Researcher: The target is a lipid/polyisoprenoid-binding YceI-like domain-containing protein from Cytophagales. Its sequence, possibly one domain of the protein, is: MKLKYLFLFVVIALWGCDEGQKSEPIRTGIYFDLVELLDQQAELLAKEKPSFTKMLTVNGETETISIELDSASQWKAQLALFYQADINKLGLETAYVTEEFPLGENQKKIIDEAKGQKATVRLIEYNYLNEQLTNIRILSRENNTVYEFDKELNLNFSFDAGMNRISSFSIIGNQDMLLKSDLSYSLKAVIGN

The starting design, a 63-residue minibinder, is: SIEEELLAAVKAVDGSDDFEIKAIFLNSKKFFLAHRDDTVYLLVKDGDGWEVYPIPLAFIDPD

Predicted complex (target, then binder):
Amino acid sequence: MKLKYLFLFVVIALWGCDEGQKSEPIRTGIYFDLVELLDQQAELLAKEKPSFTKMLTVNGETETISIELDSASQWKAQLALFYQADINKLGLETAYVTEEFPLGENQKKIIDEAKGQKATVRLIEYNYLNEQLTNIRILSRENNTVYEFDKELNLNFSFDAGMNRISSFSIIGNQDMLLKSDLSYSLKAVIGN
Amino acid sequence: SIEEELLAAVKAVDGSDDFEIKAIFLNSKKFFLAHRDDTVYLLVKDGDGWEVYPIPLAFIDPD
Repeated sequence: MKLKYLFLFVVIALWGCDEGQKSEPIRTGIYFDLVELLDQQAELLAKEKPSFTKMLTVNGETETISIELDSASQWKAQLALFYQADINKLGLETAYVTEEFPLGENQKKIIDEAKGQKATVRLIEYNYLNEQLTNIRILSRENNTVYEFDKELNLNFSFDAGMNRISSFSIIGNQDMLLKSDLSYSLKAVIGN
Repeated sequence: SIEEELLAAVKAVDGSDDFEIKAIFLNSKKFFLAHRDDTVYLLVKDGDGWEVYPIPLAFIDPD
């Protein structure tokens, strides 16, 4: 009597555990924590609900769109390519060389550069003014059997009310296709009042 | 149908036709997008067929 109800609970629990899998990829802590930065920014943007305007361009054709976002999840989707640039992944622990470049006038640049040719993310630059992060620049290259394409990502910050916030970002892509026309695109986003 | 044509073109590149077809307009020119999860393709008319290009998810407005 009680044993068959216990067995039913065990079966439901096992099925629910498998269905409730929330395993995040194991992240290393070797390089700058871009994912944590983006998570903090997405939460801030979801709370403050700033203006958001995108300028979309494909092969020279441009349109501007203004939209409202309600949630951190929606902001994360807009920033998805920046999330994909995270290099704190298993197998990449020694894939990058990190160098710091003092530039004078309270400016500093830190660069993570790929050692070999395999890594998709080729370079990440972190630019600082007066110890405040002002820009992250990312270069990536992606190949498959039918195309090779390069992307440049920029994430810009302003310092306001004692905190950094994303003020704009851009994605610029150029794609070479085998036996096909090339594709050139950009997305430029402005965030804020 | 145009949707069937576009899904066939996506399938030839991606291997799956499980996509939602959308349209966007840039400078009054119509472009088709195919969207599934984090994957987006731009579809551009080329002669009698369609060219299929991966593009950023950020080109899709949020739900």

Where does it sit?

Modeller: Against target strands carrying hydrophobic L56, V58, L183 and Y185, beside a helix bearing Q78 and L81. The target's K54, E61 and K180 add charges to the site. All structures and binding effects here come from computation rather than measurement. Each mutant is built on the running best, initially the starting design.

Researcher: Compare the A58T/D61M mutant with the running best: which is predicted to bind more tightly?

Modeller: The running best, by far. In the binder's terminal loop, A58 rests against target Q78 and hydrogen-bonds through its backbone to target K54, which also forms a salt bridge with binder D61. Methionine cannot supply that charge, and threonine adds a branch, but the mutant cannot be placed reliably enough to separate their effects.

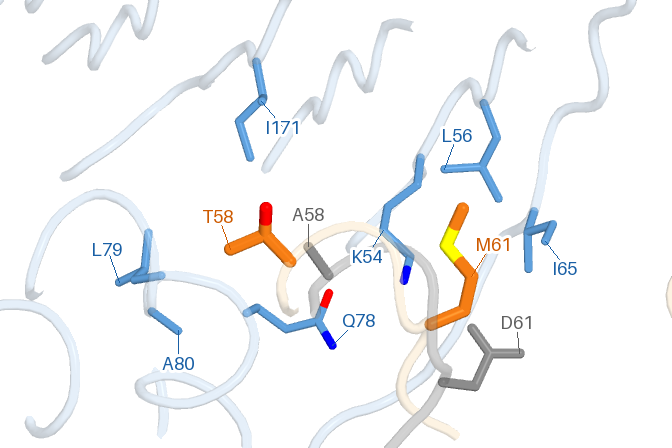
A58T/D61M laid onto the earlier pose near target K54 and Q78, with old side chains gray, new ones orange and target residues blue. Only one of the repeated predictions is pictured each time, with dashes for its possible hydrogen bonds; the text follows the consensus of the predictions, so the two can differ.

Researcher: Does I55M/D61M compromise predicted binding?

Modeller: Yes, severely. Binder I55 originally lies against target Y185, and the mutant has no dependable placement. Both mutants so far remove D61's charge, which casts suspicion on losing the salt bridge to target K54, though neither isolates it.

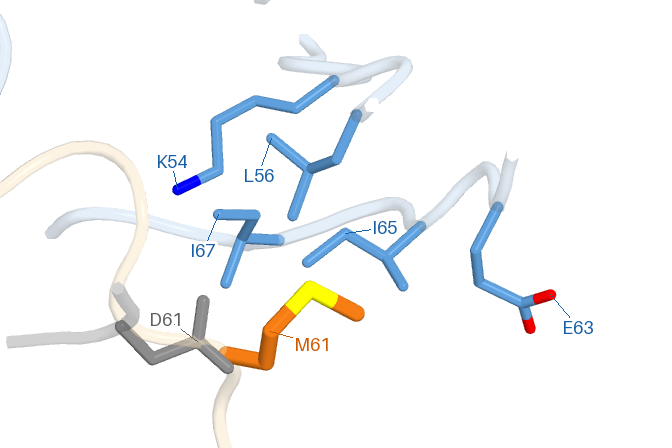
D61M with target K54, I65 and I67.

Researcher: Does L42Y/I60M undermine what the running best already does well?

Modeller: Yes, predicted binding falls sharply. L42, on the binder's third strand, meets target L183, while loop residue I60 only grazes target K54 and Q78. A larger, more polar tyrosine might disturb the fit between the leucines, but the new contacts are too uncertain to tell.

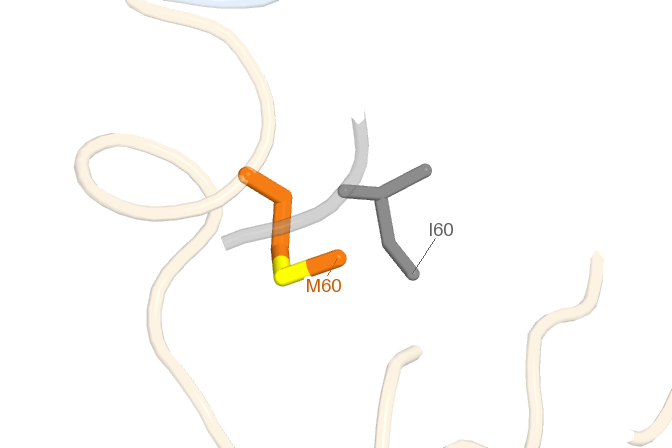
I60M laid onto the earlier pose, with no target residue close enough to draw.

Researcher: Does E51D/F59I make this a weaker binder?

Modeller: Yes, it is predicted to be much weaker, with no clear binding arrangement. E51, on the fourth strand, forms a salt bridge with target K180, and loop residue F59 covers target L56, V58, Y185 and L187. Aspartate keeps the charge and isoleucine the hydrophobicity, but each may lack the reach of the original.

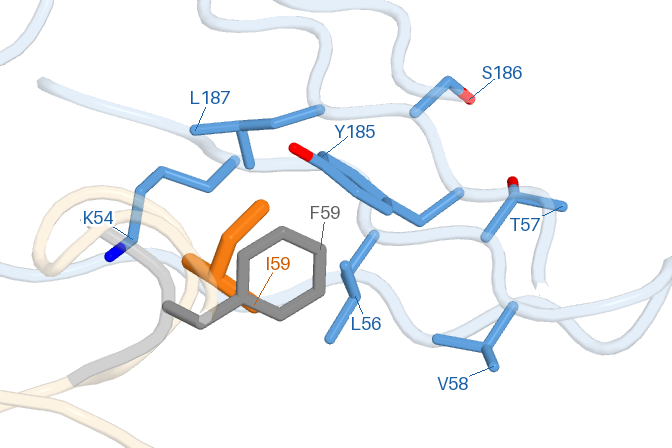
F59I among target L56, V58, Y185 and L187.

Researcher: Which should bind more tightly, L26Y/F31N or the running best?

Modeller: The running best, by a wide predicted margin. L26 and F31, on the first and second strands, both lean on target V58 and E61, and L26 also reaches target E63. Tyrosine adds bulk while asparagine removes a hydrophobic ring, plausibly spoiling this shared patch, although the mutant's position is unresolved.

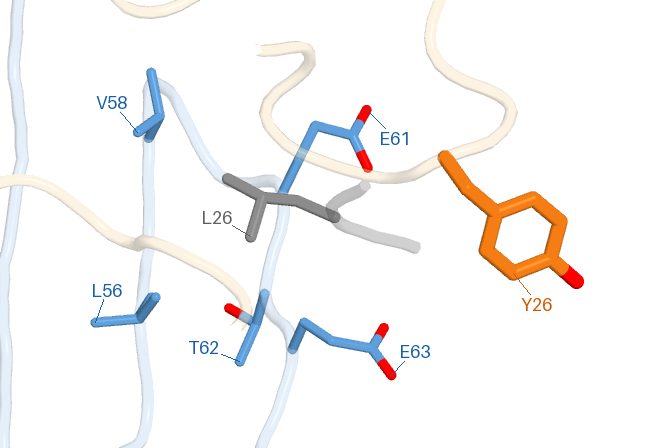
L26Y laid onto the earlier pose beside target V58, E61 and E63.

Researcher: Does K29Q/A58E compromise binding relative to the running best?

Modeller: Yes, the computed loss is large, and no trustworthy complex emerges. K29, on the second strand, lies against target E61, so glutamine removes a positive charge beside an acid. Glutamate puts a longer, charged side chain where alanine met target Q78, and burying that charge could be costly.

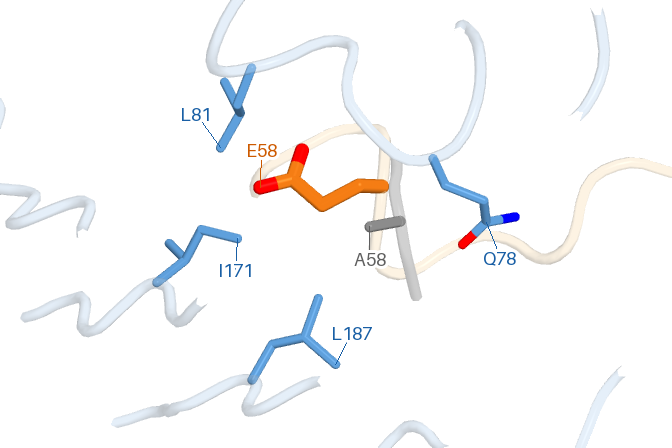
A58E with target Q78, L81, I171 and L187.

Researcher: Does F59L/P62Y undermine the modelled interface?

Modeller: Yes, badly. Leucine gives up the ring that F59 lays across the target's hydrophobic strands. Tyrosine replaces a compact, rigid loop proline nestled against target I67, L69 and Q74. Either could upset the loop's fit, but there is no reliable geometry to show how.

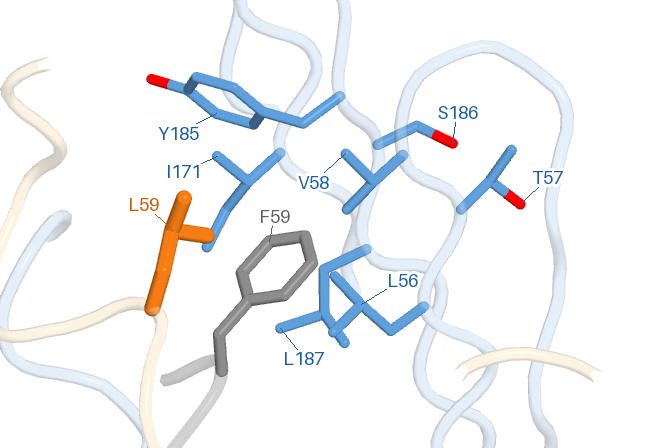
F59L beside target L56, V58, Y185 and L187.

Researcher: Does F25I/I55V make this a weaker binder?

Modeller: No, it is predicted to be far stronger, and becomes the running best. Position 25, on the first strand, only brushes target E63 before and after. V55 skims target L183 and Y185, where isoleucine pressed against Y185.

The gains lie nearby: binder V52 makes a backbone hydrogen bond to target K180, P54 meets target F149, and L57 reaches target A80, although F59 loses target V58. The smaller valine may let this stretch settle, but neither mutation is tested alone.

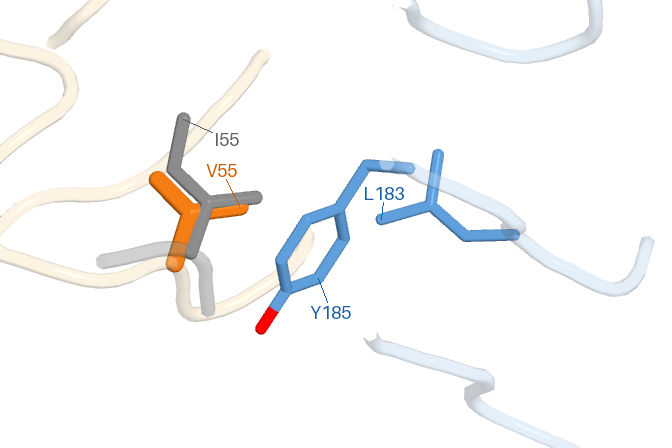
I55V with target L183 and Y185.

Researcher: Compare L26S/A58P with that new running best: which is expected to bind more tightly?

Modeller: The running best, by a long way. L26 spans target L56, V58, E61 and E63, whereas serine merely grazes target I65. Proline at 58 meets target Q84 in place of K54 and Q78, and the binder sits differently. Lost hydrophobic surface and a constrained loop could both contribute.

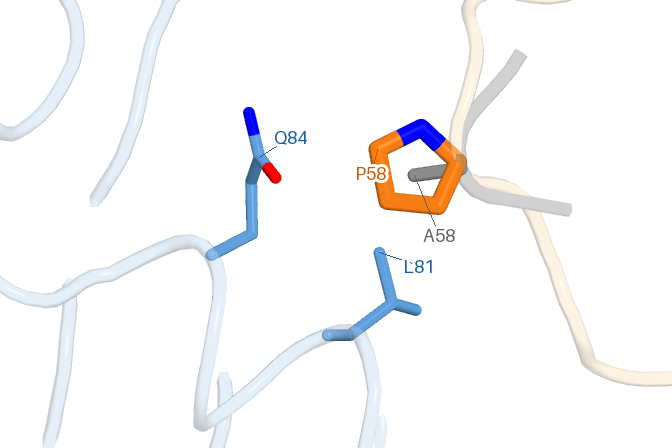
A58P near target L81 and Q84, with the old binder laid onto the new pose.

Researcher: Does L42F/P62D compromise binding?

Modeller: Yes, heavily in the prediction, leaving the binder's placement uncertain. In the running best, L42 touches both V58 and L183 of the target, and phenylalanine may be too bulky there, as tyrosine may have been. Aspartate at 62 would bring a charge to the target's nonpolar I67 and L69.

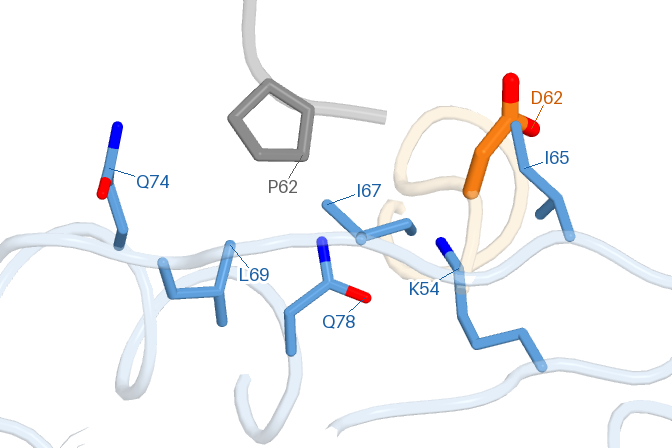
P62D laid onto the earlier pose near target I67, L69 and Q74.

Researcher: Does F31R/A58Y undermine what the running best does well?

Modeller: Yes, predicted binding is far poorer. R31 retains contact with target V58 and E61, adding target L56, a hydrogen bond to E61's backbone and a salt bridge with E63. However, Y58 leaves target K54 and Q78 for Q84, and the binding arrangement changes. Attractive local contacts need not make a better interface overall.

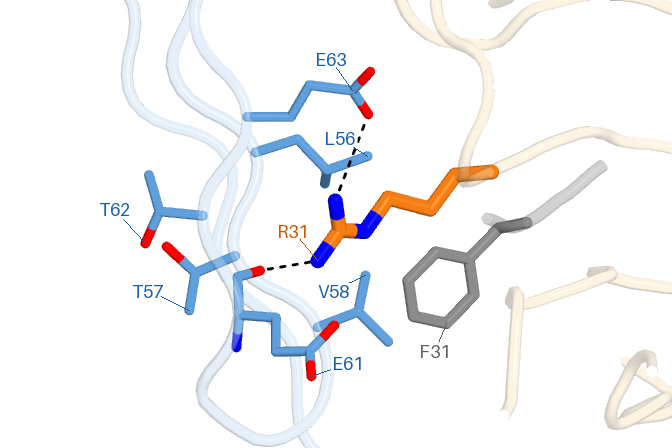
F31R with target L56, V58, E61 and E63.

Researcher: Does V52E/Y53V weaken the binder?

Modeller: Yes, greatly, according to the prediction. On the fourth strand, position 52 loses its backbone hydrogen bond to target K180 and only brushes target Q175. Position 53 keeps target L183 and gains Q175, but loses M177 and the hydrogen bond to S181's backbone.

Gains elsewhere, including a backbone bond from binder W50 to target K180, come with losses in the loop: I60 releases target Q78, and D61 leaves target I65 and I67. The disturbance appears to spread.

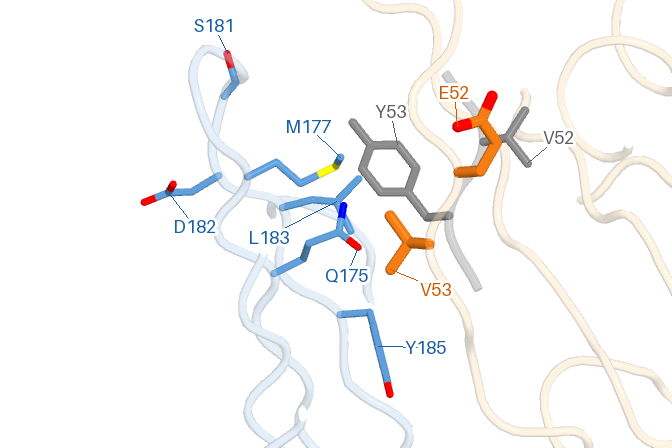
V52E/Y53V near target Q175, M177, S181 and L183.

Researcher: Between I25T/Y53F and the running best, which has the tighter predicted binding?

Modeller: Neither; they look about equivalent, so the running best stays. T25 grazes target E63 as isoleucine did. F53 keeps target L183 but loses M177 and the bond to S181's backbone. Binder E51 shifts from target K180 to hydrogen-bond with S181, perhaps compensating, while V52 loses its bond to target K180 and F31 leaves target E61. The tyrosine hydroxyl seems dispensable in this setting.

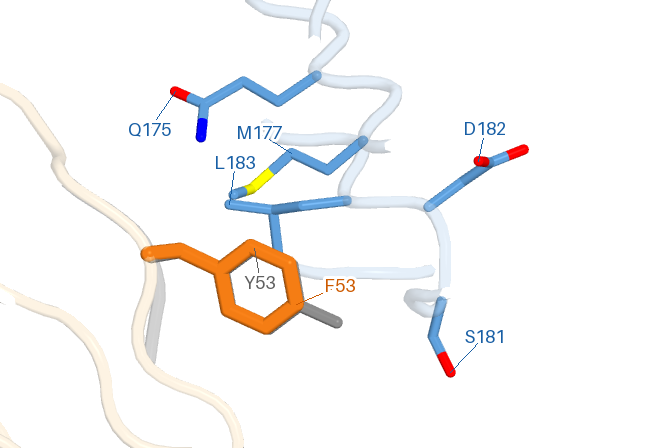
Y53F beside target M177, S181 and L183.

Researcher: Does I24L/D46K compromise binding relative to the running best?

Modeller: No, it is a predicted improvement, and both mutations are carried forward. On the first strand, L24 rests against target L56, which isoleucine scarcely reached, suggesting that leucine's shape fits better. On the third, D46 had no steady contact, while lysine lightly touches target L179 and S181. Binder E51 also gains hydrogen bonds to target S181. Either mutation, or both, could be responsible.

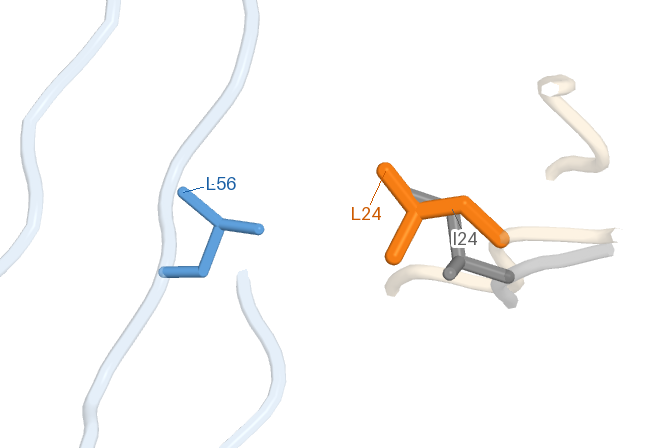
I24L with target L56.

Researcher: Does A58Y/I60L undermine what this running best does well?

Modeller: Yes, the predicted loss is large. Y58 keeps the backbone bond to target K54 and trades target Q78 for L81, I171, Y185 and L187. Position 60 loses its backbone bond to target Q78 and only skims K54. Binder N27 also loses its backbone pairing with target T62, K29 its salt bridge with target E61, and P56 its contact with target I171. Accommodating the ring may pull other contacts apart.

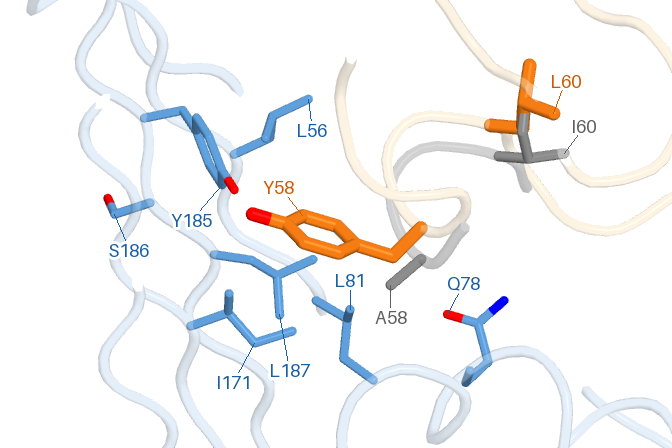
A58Y/I60L among target Q78, L81, I171, Y185 and L187.

Researcher: Does E51R/A58I make this a weaker binder?

Modeller: Yes, much weaker as modelled. R51 exchanges contacts with target K180 and S181 for a salt bridge with D182. I58 retains target K54 and Q78 and extends to F169 and L187. Binder Y53 moves from target M177 toward Q175 and D182, while N27's backbone pairing and K29's salt bridge disappear again. Extra bulk at 58 may be responsible, though the charge reversal could matter too.

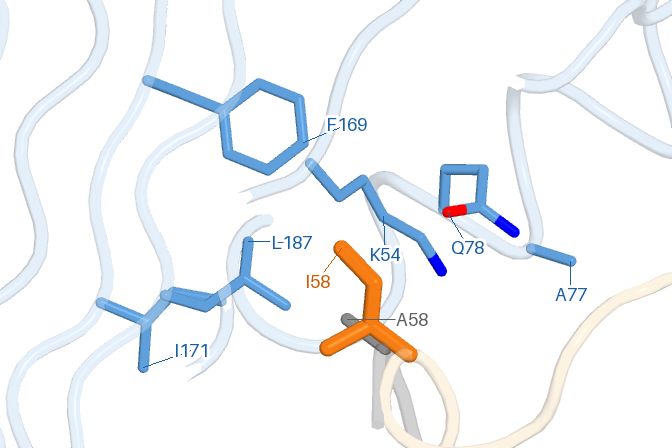
A58I with target K54, Q78, F169 and L187.

Researcher: Which design is best overall?

Modeller: The one carrying I24L/F25I/D46K/I55V, predicted to bind far better than the start, with a confidently modelled interface. Its sequence is: SIEEELLAAVKAVDGSDDFEIKALILNSKKFFLAHRDDTVYLLVKKGDGWEVYPVPLAFIDPD

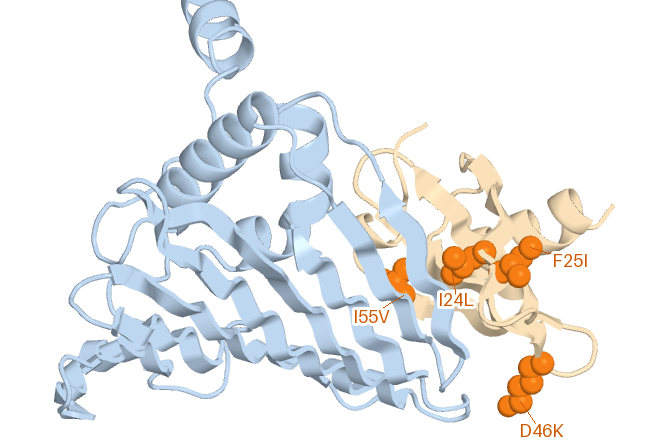
The whole final complex, with the target pale blue, the binder pale orange and side chains that differ from the start as orange spheres.

Researcher: What does this target want from a binder?

Modeller: The predictions favor well-sized hydrophobic side chains against the target's strands: leucines at binder positions 24, 26 and 42, and phenylalanines at 31 and 59, together covering target L56, V58, L183 and Y185. Position 53 appears to suit a ring, either tyrosine or phenylalanine. Around these sit polar links from binder N27 and K29 to target E61 through E63, from binder E51 to target S181, and from binder D61 to target K54.

They also favor a compact terminal loop, with valine at 55, prolines at 56 and 62, and alanine at 58. Every mutant enlarging position 58 fares far worse, as do those removing D61's charge or F59's ring, so these are changes to avoid. Because the mutations come in pairs, each preference remains an inference, but new local contacts repeatedly fail to pay when the binder's existing backbone hydrogen bonds are lost.